Researcher: The target is a resolvase/invertase-type recombinase catalytic domain from Nocardia mangyaensis, and the binder is an antibody Fv. Both chains are numbered sequentially from their first residue. These are the sequences.
Target: MKPTAIGYLRSDISGTAQNWDEIRIRSLAKRYGYDLAKTIVCTPRTSDPITRLITTAHRTAAETVFTPHLAHLGTELPNALIRTCDVITVNDENTYARTYFVFASPTVIT
Starting design: VH: QVQLVQSGAEVKKPGSSVKVSCKASGGSIMIVIISWVRQAPGQGLEWMGGIFPLYGATNYAQKFQGRVTITADESTSTAYMELSSLRSEDTAVYYCARARILMGVIKFWGQGTLVTVSS VL: DIQMTQSPSSLSASVGDRVTITCRASQSVSDYLNWYQQKPGKAPKLLIYAADLLQSGVPSRFSGSGSGTDFTLTISSLQPEDFATYYCQQSYSSVWTFGQGTKVEIK

Predicted starting complex, target first:
Amino acid sequence: MKPTAIGYLRSDISGTAQNWDEIRIRSLAKRYGYDLAKTIVCTPRTSDPITRLITTAHRTAAETVFTPHLAHLGTELPNALIRTCDVITVNDENTYARTYFVFASPTVIT
Amino acid sequence: QVQLVQSGAEVKKPGSSVKVSCKASGGSIMIVIISWVRQAPGQGLEWMGGIFPLYGATNYAQKFQGRVTITADESTSTAYMELSSLRSEDTAVYYCARARILMGVIKFWGQGTLVTVSS
Amino acid sequence: DIQMTQSPSSLSASVGDRVTITCRASQSVSDYLNWYQQKPGKAPKLLIYAADLLQSGVPSRFSGSGSGTDFTLTISSLQPEDFATYYCQQSYSSVWTFGQGTKVEIK
């Protein structure tokens, strides 16, 4: 059995590339050994999208969120999200996680 | 769920070394922390060390520094723990454990490997 | 290495009791504190991570609190399946440590 992940994107940010973004999320999740439960697609009209993301991650037992790039999550990585899940950005294949195992502070792992 | 399958029980003499393997199925070990935790009979959990295979970074508890070596092989998704200069007090069940990078949270454990050190 | 000290080392309780276990770190570990349950002959099971976040699938009678050096695991109404040994674990430093454990026994 594989660990669970979910995808997250804003359709207004993906624009015409949304289908491609969803494909890349699924492809990278598979390559990293995750079972991708679903991809959450939000719009600017979606109320409280980060809370929805966290709630969905808990309900699916997901440990990781895949997103095209950080802009989909706002102007910076939300503290409430990174407290509960690793975040992987598909475009640059960066991993964001709170850990001191390798570094003195939470860091990007590539 | 990720399954971690460890090598079988071993009986060792004092002064020798043991190397325990831990094969991960259903997931990559490159962007997780593989830890080794032992438990002597009737005793608590004791973290020995861990590896982050992507960077090849290892950390060891001070008690085991100099005696333990933890390695990983990406091509086989297998981690190894070698403990040298064995003593009778090293008799324990040795667990490998997959920790998420986030908060060092251990969700998946191997079945454990009993290592018995006796003369 | 950061020392983790649990209190009490063991306790006896009845089904339905509220059980409180504490964990003290020798220096601040922020919220990098996880709680595990272990039954005899079994590997540990994660209950709480980041001091107060409930792991998916863990009953809501389990809760965690604390930050820095003092942490608490609470079982609001003890159930028969909760008789086990409980461990805290810090991951704030590059070297992780477990507490010595707290055995919860039937009274």
How does the starting design sit?

Modeller: These are computed predictions of binding, structures and outcomes alike, taken from how a model scores the interface; nothing is measured. In the starting model, VH F52, I33 and W47 and VL W96 gather around target F101, with F52 also reaching V102. VH L102, in CDR-H3, lies against target I82 to C85 and R98, and its backbone hydrogen-bonds to D86. Charge pairs frame this: VL D31 with target R83 and R98, VL D52 with R83, and VH R98 with E63. At the edge, the backbones of VH Q1 and V2 hydrogen-bond to M1.

Researcher: Take VH G26M + VH I101S first, one in CDR-H1 and one in CDR-H3. What happens?

Modeller: The variant is a far poorer predicted binder, so the starting design remains the incumbent. G26 only grazes the target's first residues and G33, while I101 nestles against T95, A97 and T99. The model settles on no reliable placement for the variant, so its new contacts can't be read. Serine is smaller and more polar than isoleucine, which probably costs greasy contact, but the two mutations aren't separated.

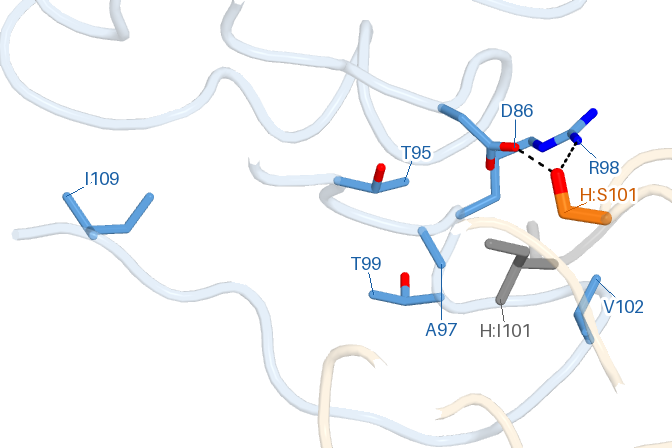
Close-up of VH I101S, with the old side chain gray, the new one orange, and target residues including T95, A97 and T99 blue. Here and below, any dashes link polar atoms that lie close in one sampled model; the description keeps to bonds found in a majority of the models.

Researcher: Next is VH N59T + VH L102Y + VL Y49E + VL Q55Y. How does that fare?

Modeller: It is predicted to be severely damaging, and the incumbent stays. N59's side chain hydrogen-bonds to the backbone of target F101, and L102 fills the region from I82 to C85. VL Y49 has only slight contact with R83 and T84, and VL Q55 has none that lasts. With the variant's placement unreliable, the old contacts are the only guide. Tyrosine is bulkier than leucine and may fit poorly at 102, though any of the four could contribute.

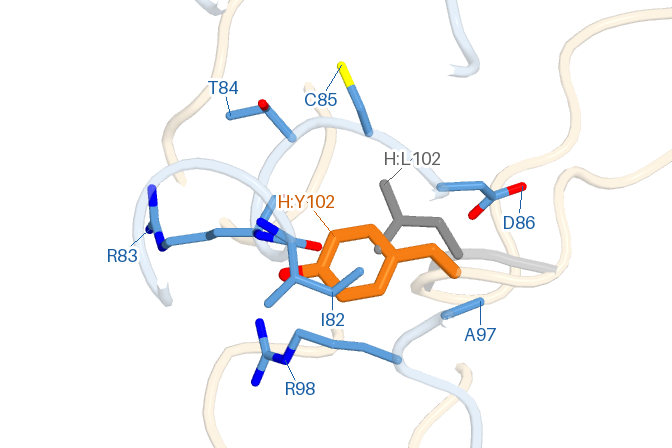
Close-up of VH L102Y, laid onto the earlier design's pose, near target residues I82, R83, T84, C85 and D86.

Researcher: What about VH F52E + VH Y55E + VH F108W + VL D31E?

Modeller: This variant, too, is a far poorer predicted binder, and nothing carries forward. In the incumbent, F52 covers target F101 and V102, Y55 touches V102, F108 lightly meets P3 and E63, and VL D31 pairs with R83 and R98. The new pose is too uncertain to interpret. Two acids facing a hydrophobic patch are a likely problem, while D31E at least keeps its negative charge. The shares of blame stay unknown.

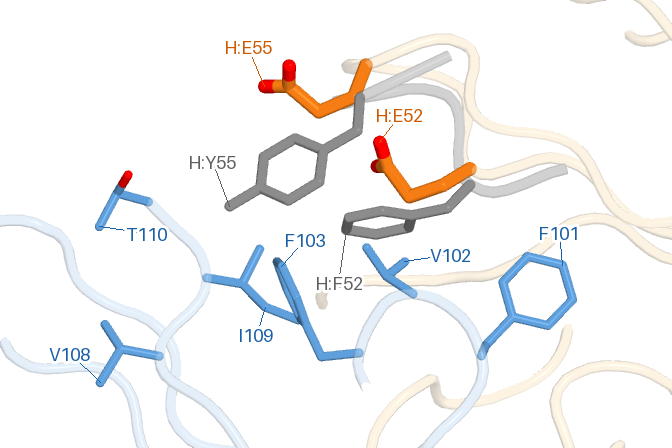
Close-up of VH Y55E and VH F52E, laid onto the earlier design's pose, near target residues F101, V102 and I109.

Researcher: And VH F52V + VL L53R, which touches both chains?

Modeller: The pair is predicted to be strongly damaging; the incumbent is unchanged. F52 lies on target F101 and V102, and VL L53, in CDR-L2, lies on R83. The model can't place the variant dependably. Valine stays hydrophobic but gives up the aromatic ring's area, and the new arginine would bring positive charge towards target R83. Either could plausibly hurt.

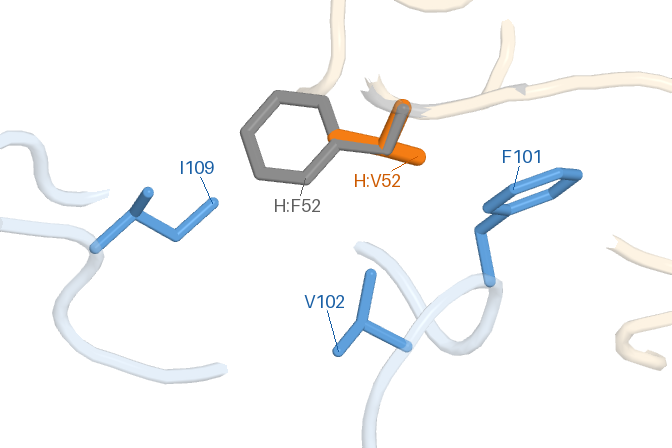
Close-up of VH F52V, laid onto the earlier design's pose, near target residues F101, V102 and I109.

Researcher: Now VH I31F + VH I33V + VH L102A + VL D31T. Does the interface hold?

Modeller: Not in the prediction, where it is a far poorer binder, and the incumbent remains. VH I31 contacts target Y32 and I88, I33 contacts F101, L102 covers the I82 to C85 stretch, and VL D31 holds its charge pairs with R83 and R98. No trustworthy new pose replaces them. Alanine is probably too small to fill leucine's place, and threonine can't form D31's salt bridges, but the four changes arrive together.

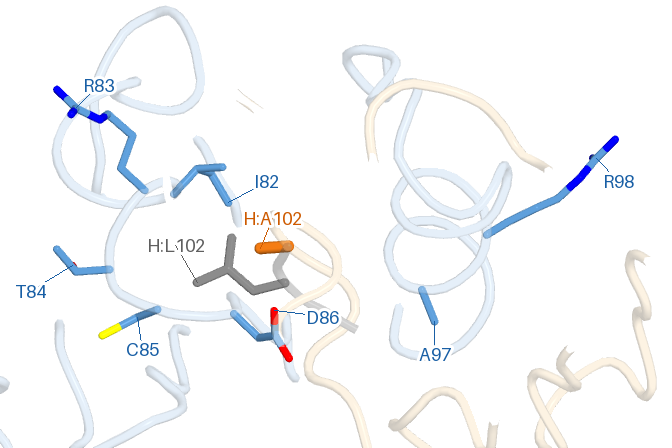
Close-up of VH L102A near target residues I82, R83, T84, C85 and D86.

Researcher: Two CDR-H2 mutations come next, VH Y55L + VH A57S. Do they matter?

Modeller: They are predicted to be tolerated, with no real change, so the incumbent is kept as it is. Y55 touches target V102; L55 still does, and adds F103. Position 57 has only glancing contact either way. VH K107 also gains a salt bridge with E63, and VL S94 a contact with F101, yet the prediction hardly moves. Leucine probably serves because this spot mainly needs some hydrophobic cover.

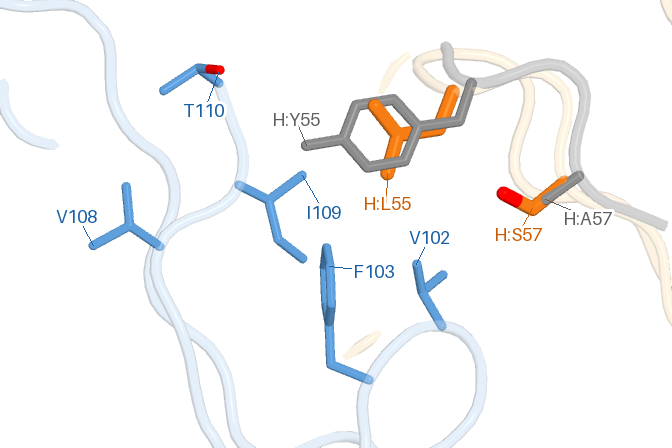
Close-up of VH Y55L and VH A57S near target residues V102, F103 and I109.

Researcher: Moving to the light chain, how does VL Y49F + VL Y92G do?

Modeller: It is a better predicted binder and becomes the incumbent, so both mutations carry forward. Y49, a framework residue, only grazes target R83 and T84; F49 makes firmer contact with T84. Y92, in CDR-L3, lies against Y100, and G92 all but gives that up. Meanwhile VH R100's side chain gains a hydrogen bond to the backbone of E63. Removing bulk at 92 may let the neighbours settle closer, but the pair can't be split.

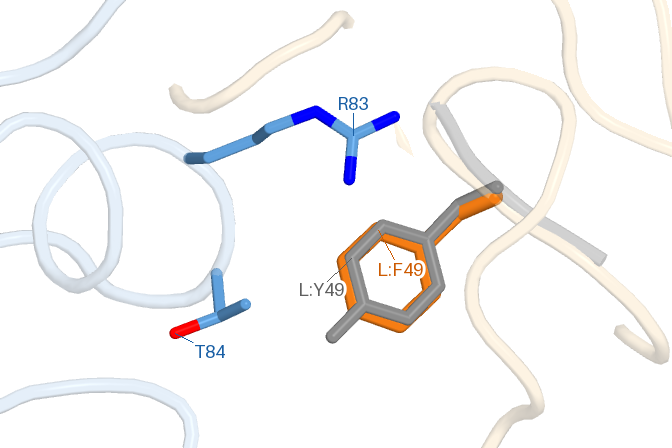
Close-up of VL Y49F near target residues R83 and T84.

Researcher: From that design, what does VH S28K + VL G92W do?

Modeller: The variant is a poorer predicted binder, and the incumbent holds. K28 makes more contact with target Y32 and G33 than S28 does, and W92 regains contact with Y100. Elsewhere, VH R100 loses its hydrogen bond to the E63 backbone, the backbone of VH I101 loses one to T99, and VL Y32 leaves T99. Large W92 may be pushing its surroundings out of place, though K28 isn't cleared.

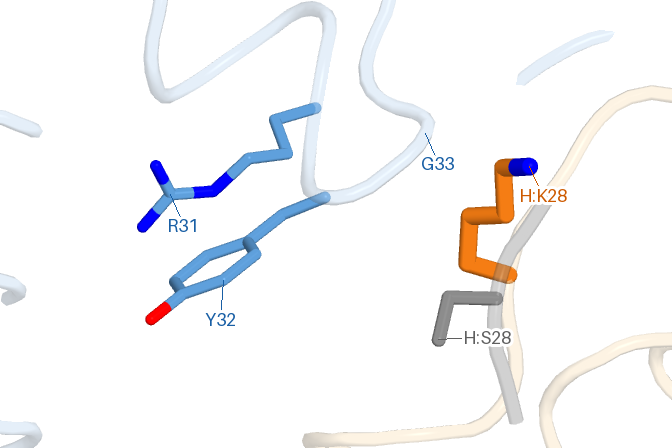
Close-up of VH S28K near target residues R31, Y32 and G33.

Researcher: Then VH F52V + VH L102W, changing two buried-looking side chains at once?

Modeller: That is predicted to be badly damaging, so neither is kept. In this incumbent F52 reaches target F101, V102 and I109, and L102 touches R83, T84 and C85 while its backbone bonds to D86. The variant has no dependable pose. One side chain shrinks and the other swells, so a poor fit at either site is a reasonable inference.

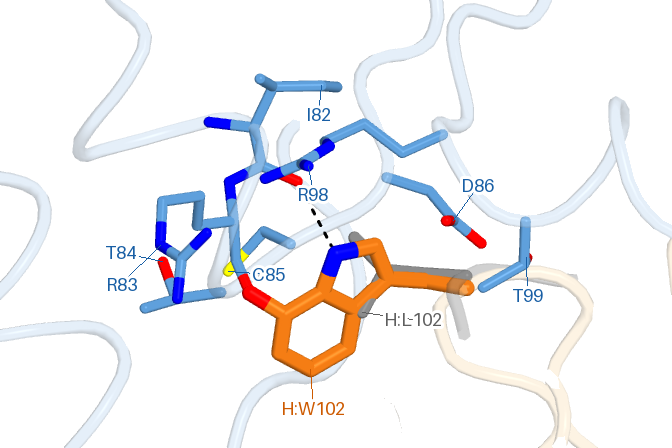
Close-up of VH L102W near target residues R83, T84, C85 and D86.

Researcher: What about VH K107R + VL S94V, one in each CDR3?

Modeller: This is a better predicted binder and the new incumbent, with both mutations retained. K107 merely brushes target A61, whereas R107 lies on E63 and forms a salt bridge with it. VL V94 trades slight contact with Y100 and F101 for contact with A104. VH M103 loses its touch on R98. The new charge pair is the likeliest benefit, but S94V comes along with it.

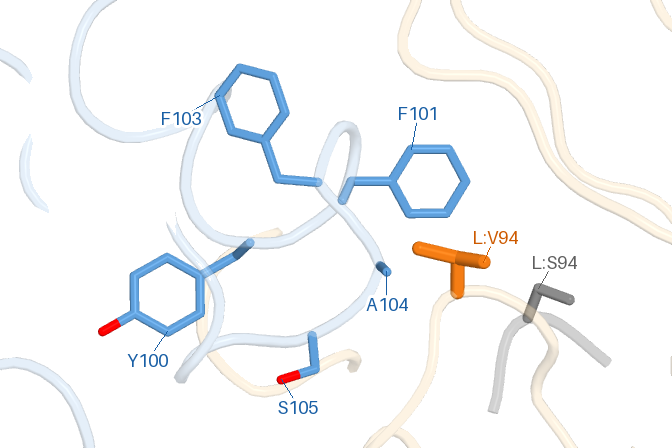
Close-up of VL S94V near target residues Y100, F101 and A104.

Researcher: Does VH Y55S + VL A50T change anything?

Modeller: Very little: the variant is predicted to be about as good as the incumbent, which stays. S55 loses the contact with target V102. On the light chain, T50 keeps the backbone hydrogen bond to R83 and adds one from its side chain to the R83 backbone. That gain may offset the loss, or position 55 may simply matter little.

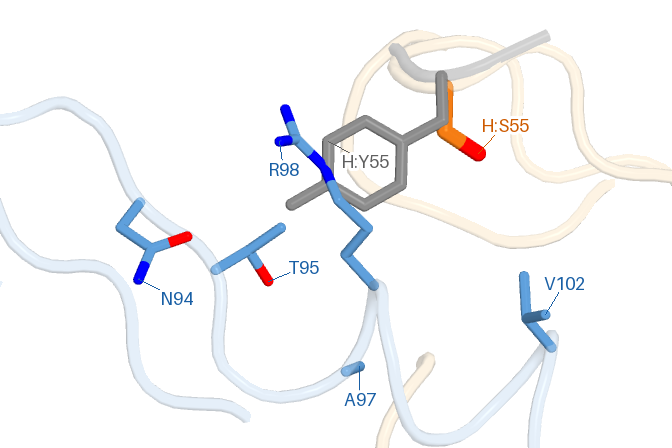
Close-up of VH Y55S near target residues T95, A97, R98 and V102.

Researcher: How about VH Y55L + VH R107K?

Modeller: Together they make a poorer predicted binder, and the incumbent is retained. L55 holds on to target V102 and adds I109. K107 falls back to a light touch on A61, and the salt bridge with E63 goes. Lysine keeps the positive charge, but seems to hold E63 less dependably than arginine. Since Y55L is tolerated earlier, R107K is the likelier cause, though not a proven one.

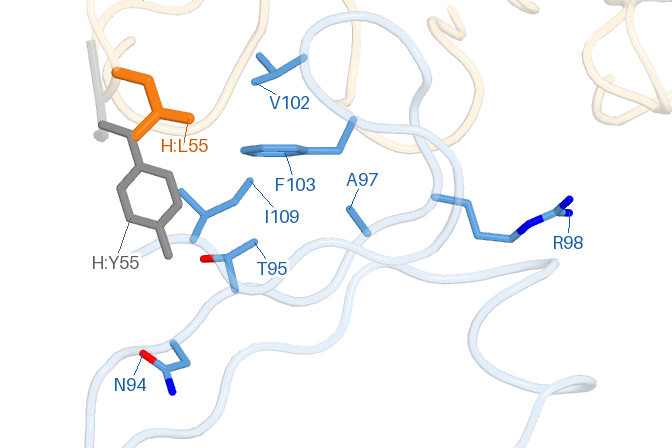
Close-up of VH Y55L near target residues V102, F103 and I109.

Researcher: And VH V32T + VH I33V, neighbours in CDR-H1?

Modeller: The prediction is a far poorer binder, and the incumbent survives. V33 still contacts target F101, as I33 does, while T32 loses V32's faint contact with Y34. Those differences look too small for so large a drop, so the contacts don't explain it.

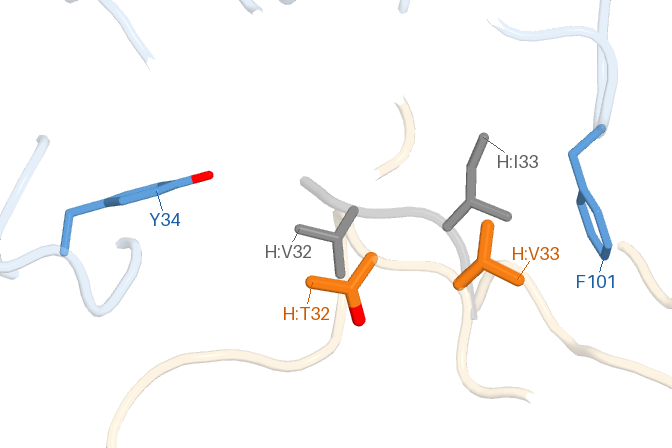
Close-up of VH I33V and VH V32T near target residues Y34 and F101.

Researcher: What if the arginine goes entirely, with VH R107V + VL S93G?

Modeller: The variant is predicted to be severely damaging and isn't kept. R107's salt bridge with target E63 disappears, and V107 only skims that residue. VL 93 has no lasting contact before or after. Valine carries no charge to pair with E63, which is the probable reason, although an indirect effect of S93G remains possible.

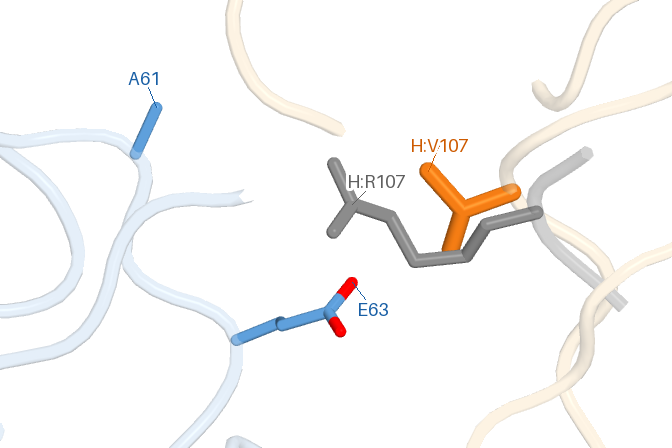
Close-up of VH R107V near target residues A61 and E63.

Researcher: Now VH S28D + VL D52P. Does a new acid in CDR-H1 make up for one removed from CDR-L2?

Modeller: It doesn't in the prediction: this is a poorer binder, and the incumbent stands. D28 gains a salt bridge with target R31, and its backbone hydrogen bond moves from Y32 to R31. But P52 can't replace D52's salt bridge with R83, and VH R98 loses its own with E63. Two lost charge pairs for one gained is a plausible account.

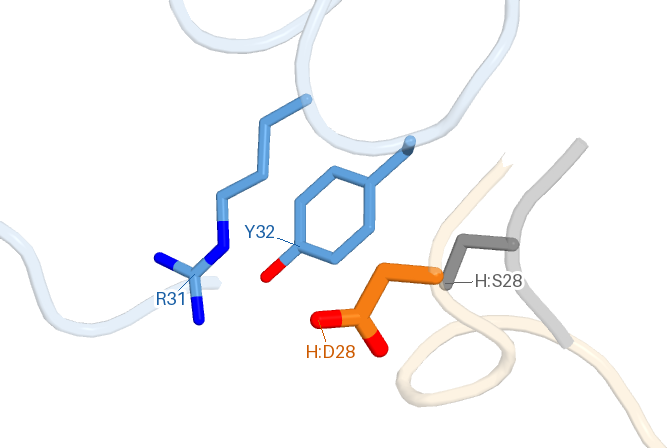
Close-up of VH S28D near target residues R31 and Y32.

Researcher: And VH I51Q + VH L102W?

Modeller: This variant is a far poorer predicted binder, so the incumbent is unchanged. I51 sits at the margin of target F101, and L102 contacts I82 and D86, with its backbone bonded to D86. Again the model finds no placement worth reading. Tryptophan is probably too large for leucine's site, while I51Q adds polarity near F101; their effects aren't separated.

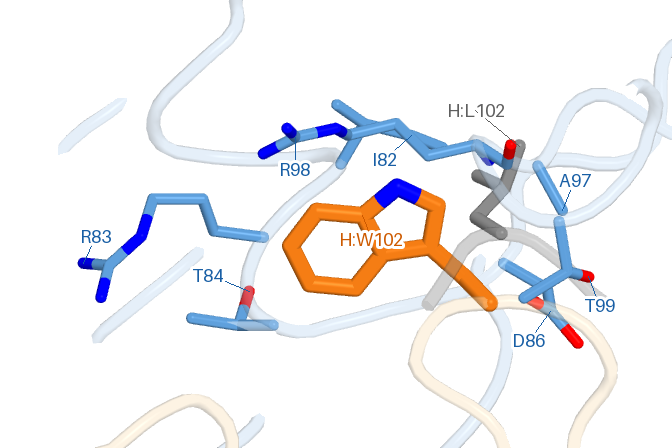
Close-up of VH L102W near target residues I82, R83, T84 and D86.

Researcher: Then VH I29A + VH M30I + VH Y55L + VL V94S, the last restoring the original serine?

Modeller: The variant is a better predicted binder and takes over as the incumbent, with all four carried forward. A29 now meets target P3 and Y34, where I29 has no steady contact. I30 gains a backbone-to-backbone hydrogen bond with Y32, L55 keeps V102, and S94 returns to light contact with Y100 and F101. VH M103 regains R98, while VH V2, S28 and I31 each lose a contact. The rebuilt CDR-H1 contacts may help, but no single mutation earns the credit.

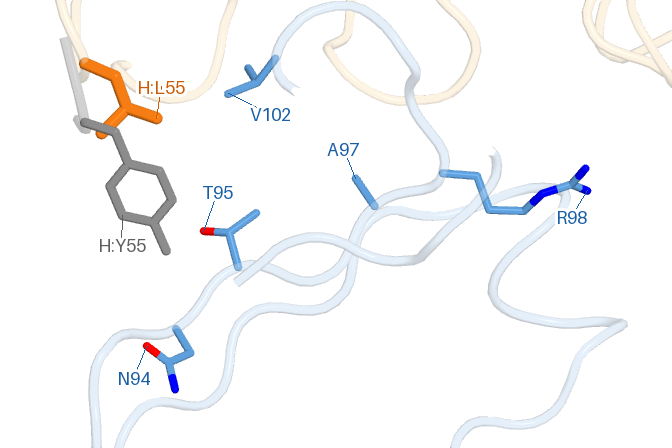
Close-up of VH Y55L near target residues T95, A97, R98 and V102.

Researcher: So which design comes out best overall?

Modeller: That last one, a far better predicted binder than the starting design. It differs by VH I29A + VH M30I + VH Y55L + VH K107R + VL Y49F + VL Y92G.
Final design: VH: QVQLVQSGAEVKKPGSSVKVSCKASGGSAIIVIISWVRQAPGQGLEWMGGIFPLLGATNYAQKFQGRVTITADESTSTAYMELSSLRSEDTAVYYCARARILMGVIRFWGQGTLVTVSS VL: DIQMTQSPSSLSASVGDRVTITCRASQSVSDYLNWYQQKPGKAPKLLIFAADLLQSGVPSRFSGSGSGTDFTLTISSLQPEDFATYYCQQSGSSVWTFGQGTKVEIK

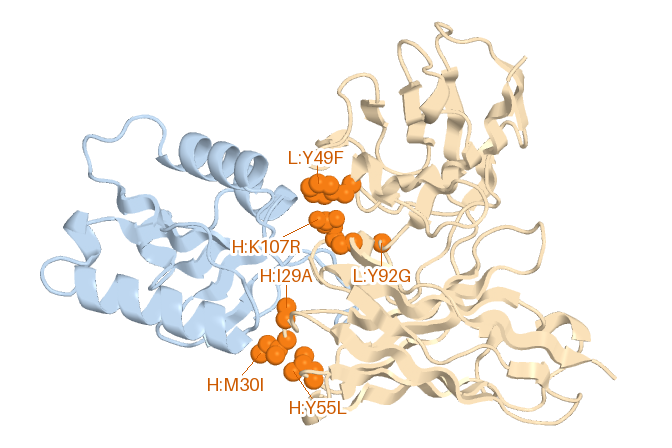
The whole final complex, target pale blue and binder pale orange, with the side chains that differ from the start shown as orange spheres.

Researcher: What does this target want from a binder?

Modeller: The predictions favor a hydrophobic centre ringed by charge pairs. Around target F101 and V102, they favor keeping VH I33, W47 and F52 and VL W96. Valine or glutamate at F52 appears only in badly damaged variants, and I33V does too, always with other mutations. VH L102 looks best left as leucine against I82 to D86: alanine, tyrosine and tryptophan all accompany large losses. VH 55 is more forgiving, since leucine and serine are both tolerated in some combination.

For charge, an arginine at VH 107 suits target E63; lysine there goes with a poorer prediction and valine with a much poorer one. Acids at VL D31 and D52 suit R83 and R98, and variants that change them all fare worse, again in company. At VL 92, glycine appears in a gain and tryptophan in a loss, so bulk there is a risk. In CDR-H1, small or hydrophobic residues at VH 29 and 30 fit P3, Y32 and Y34, while S28 is best left alone, as neither lysine nor aspartate comes with a gain. Above all, the predictions warn against acids facing F101 and V102, and against resizing L102.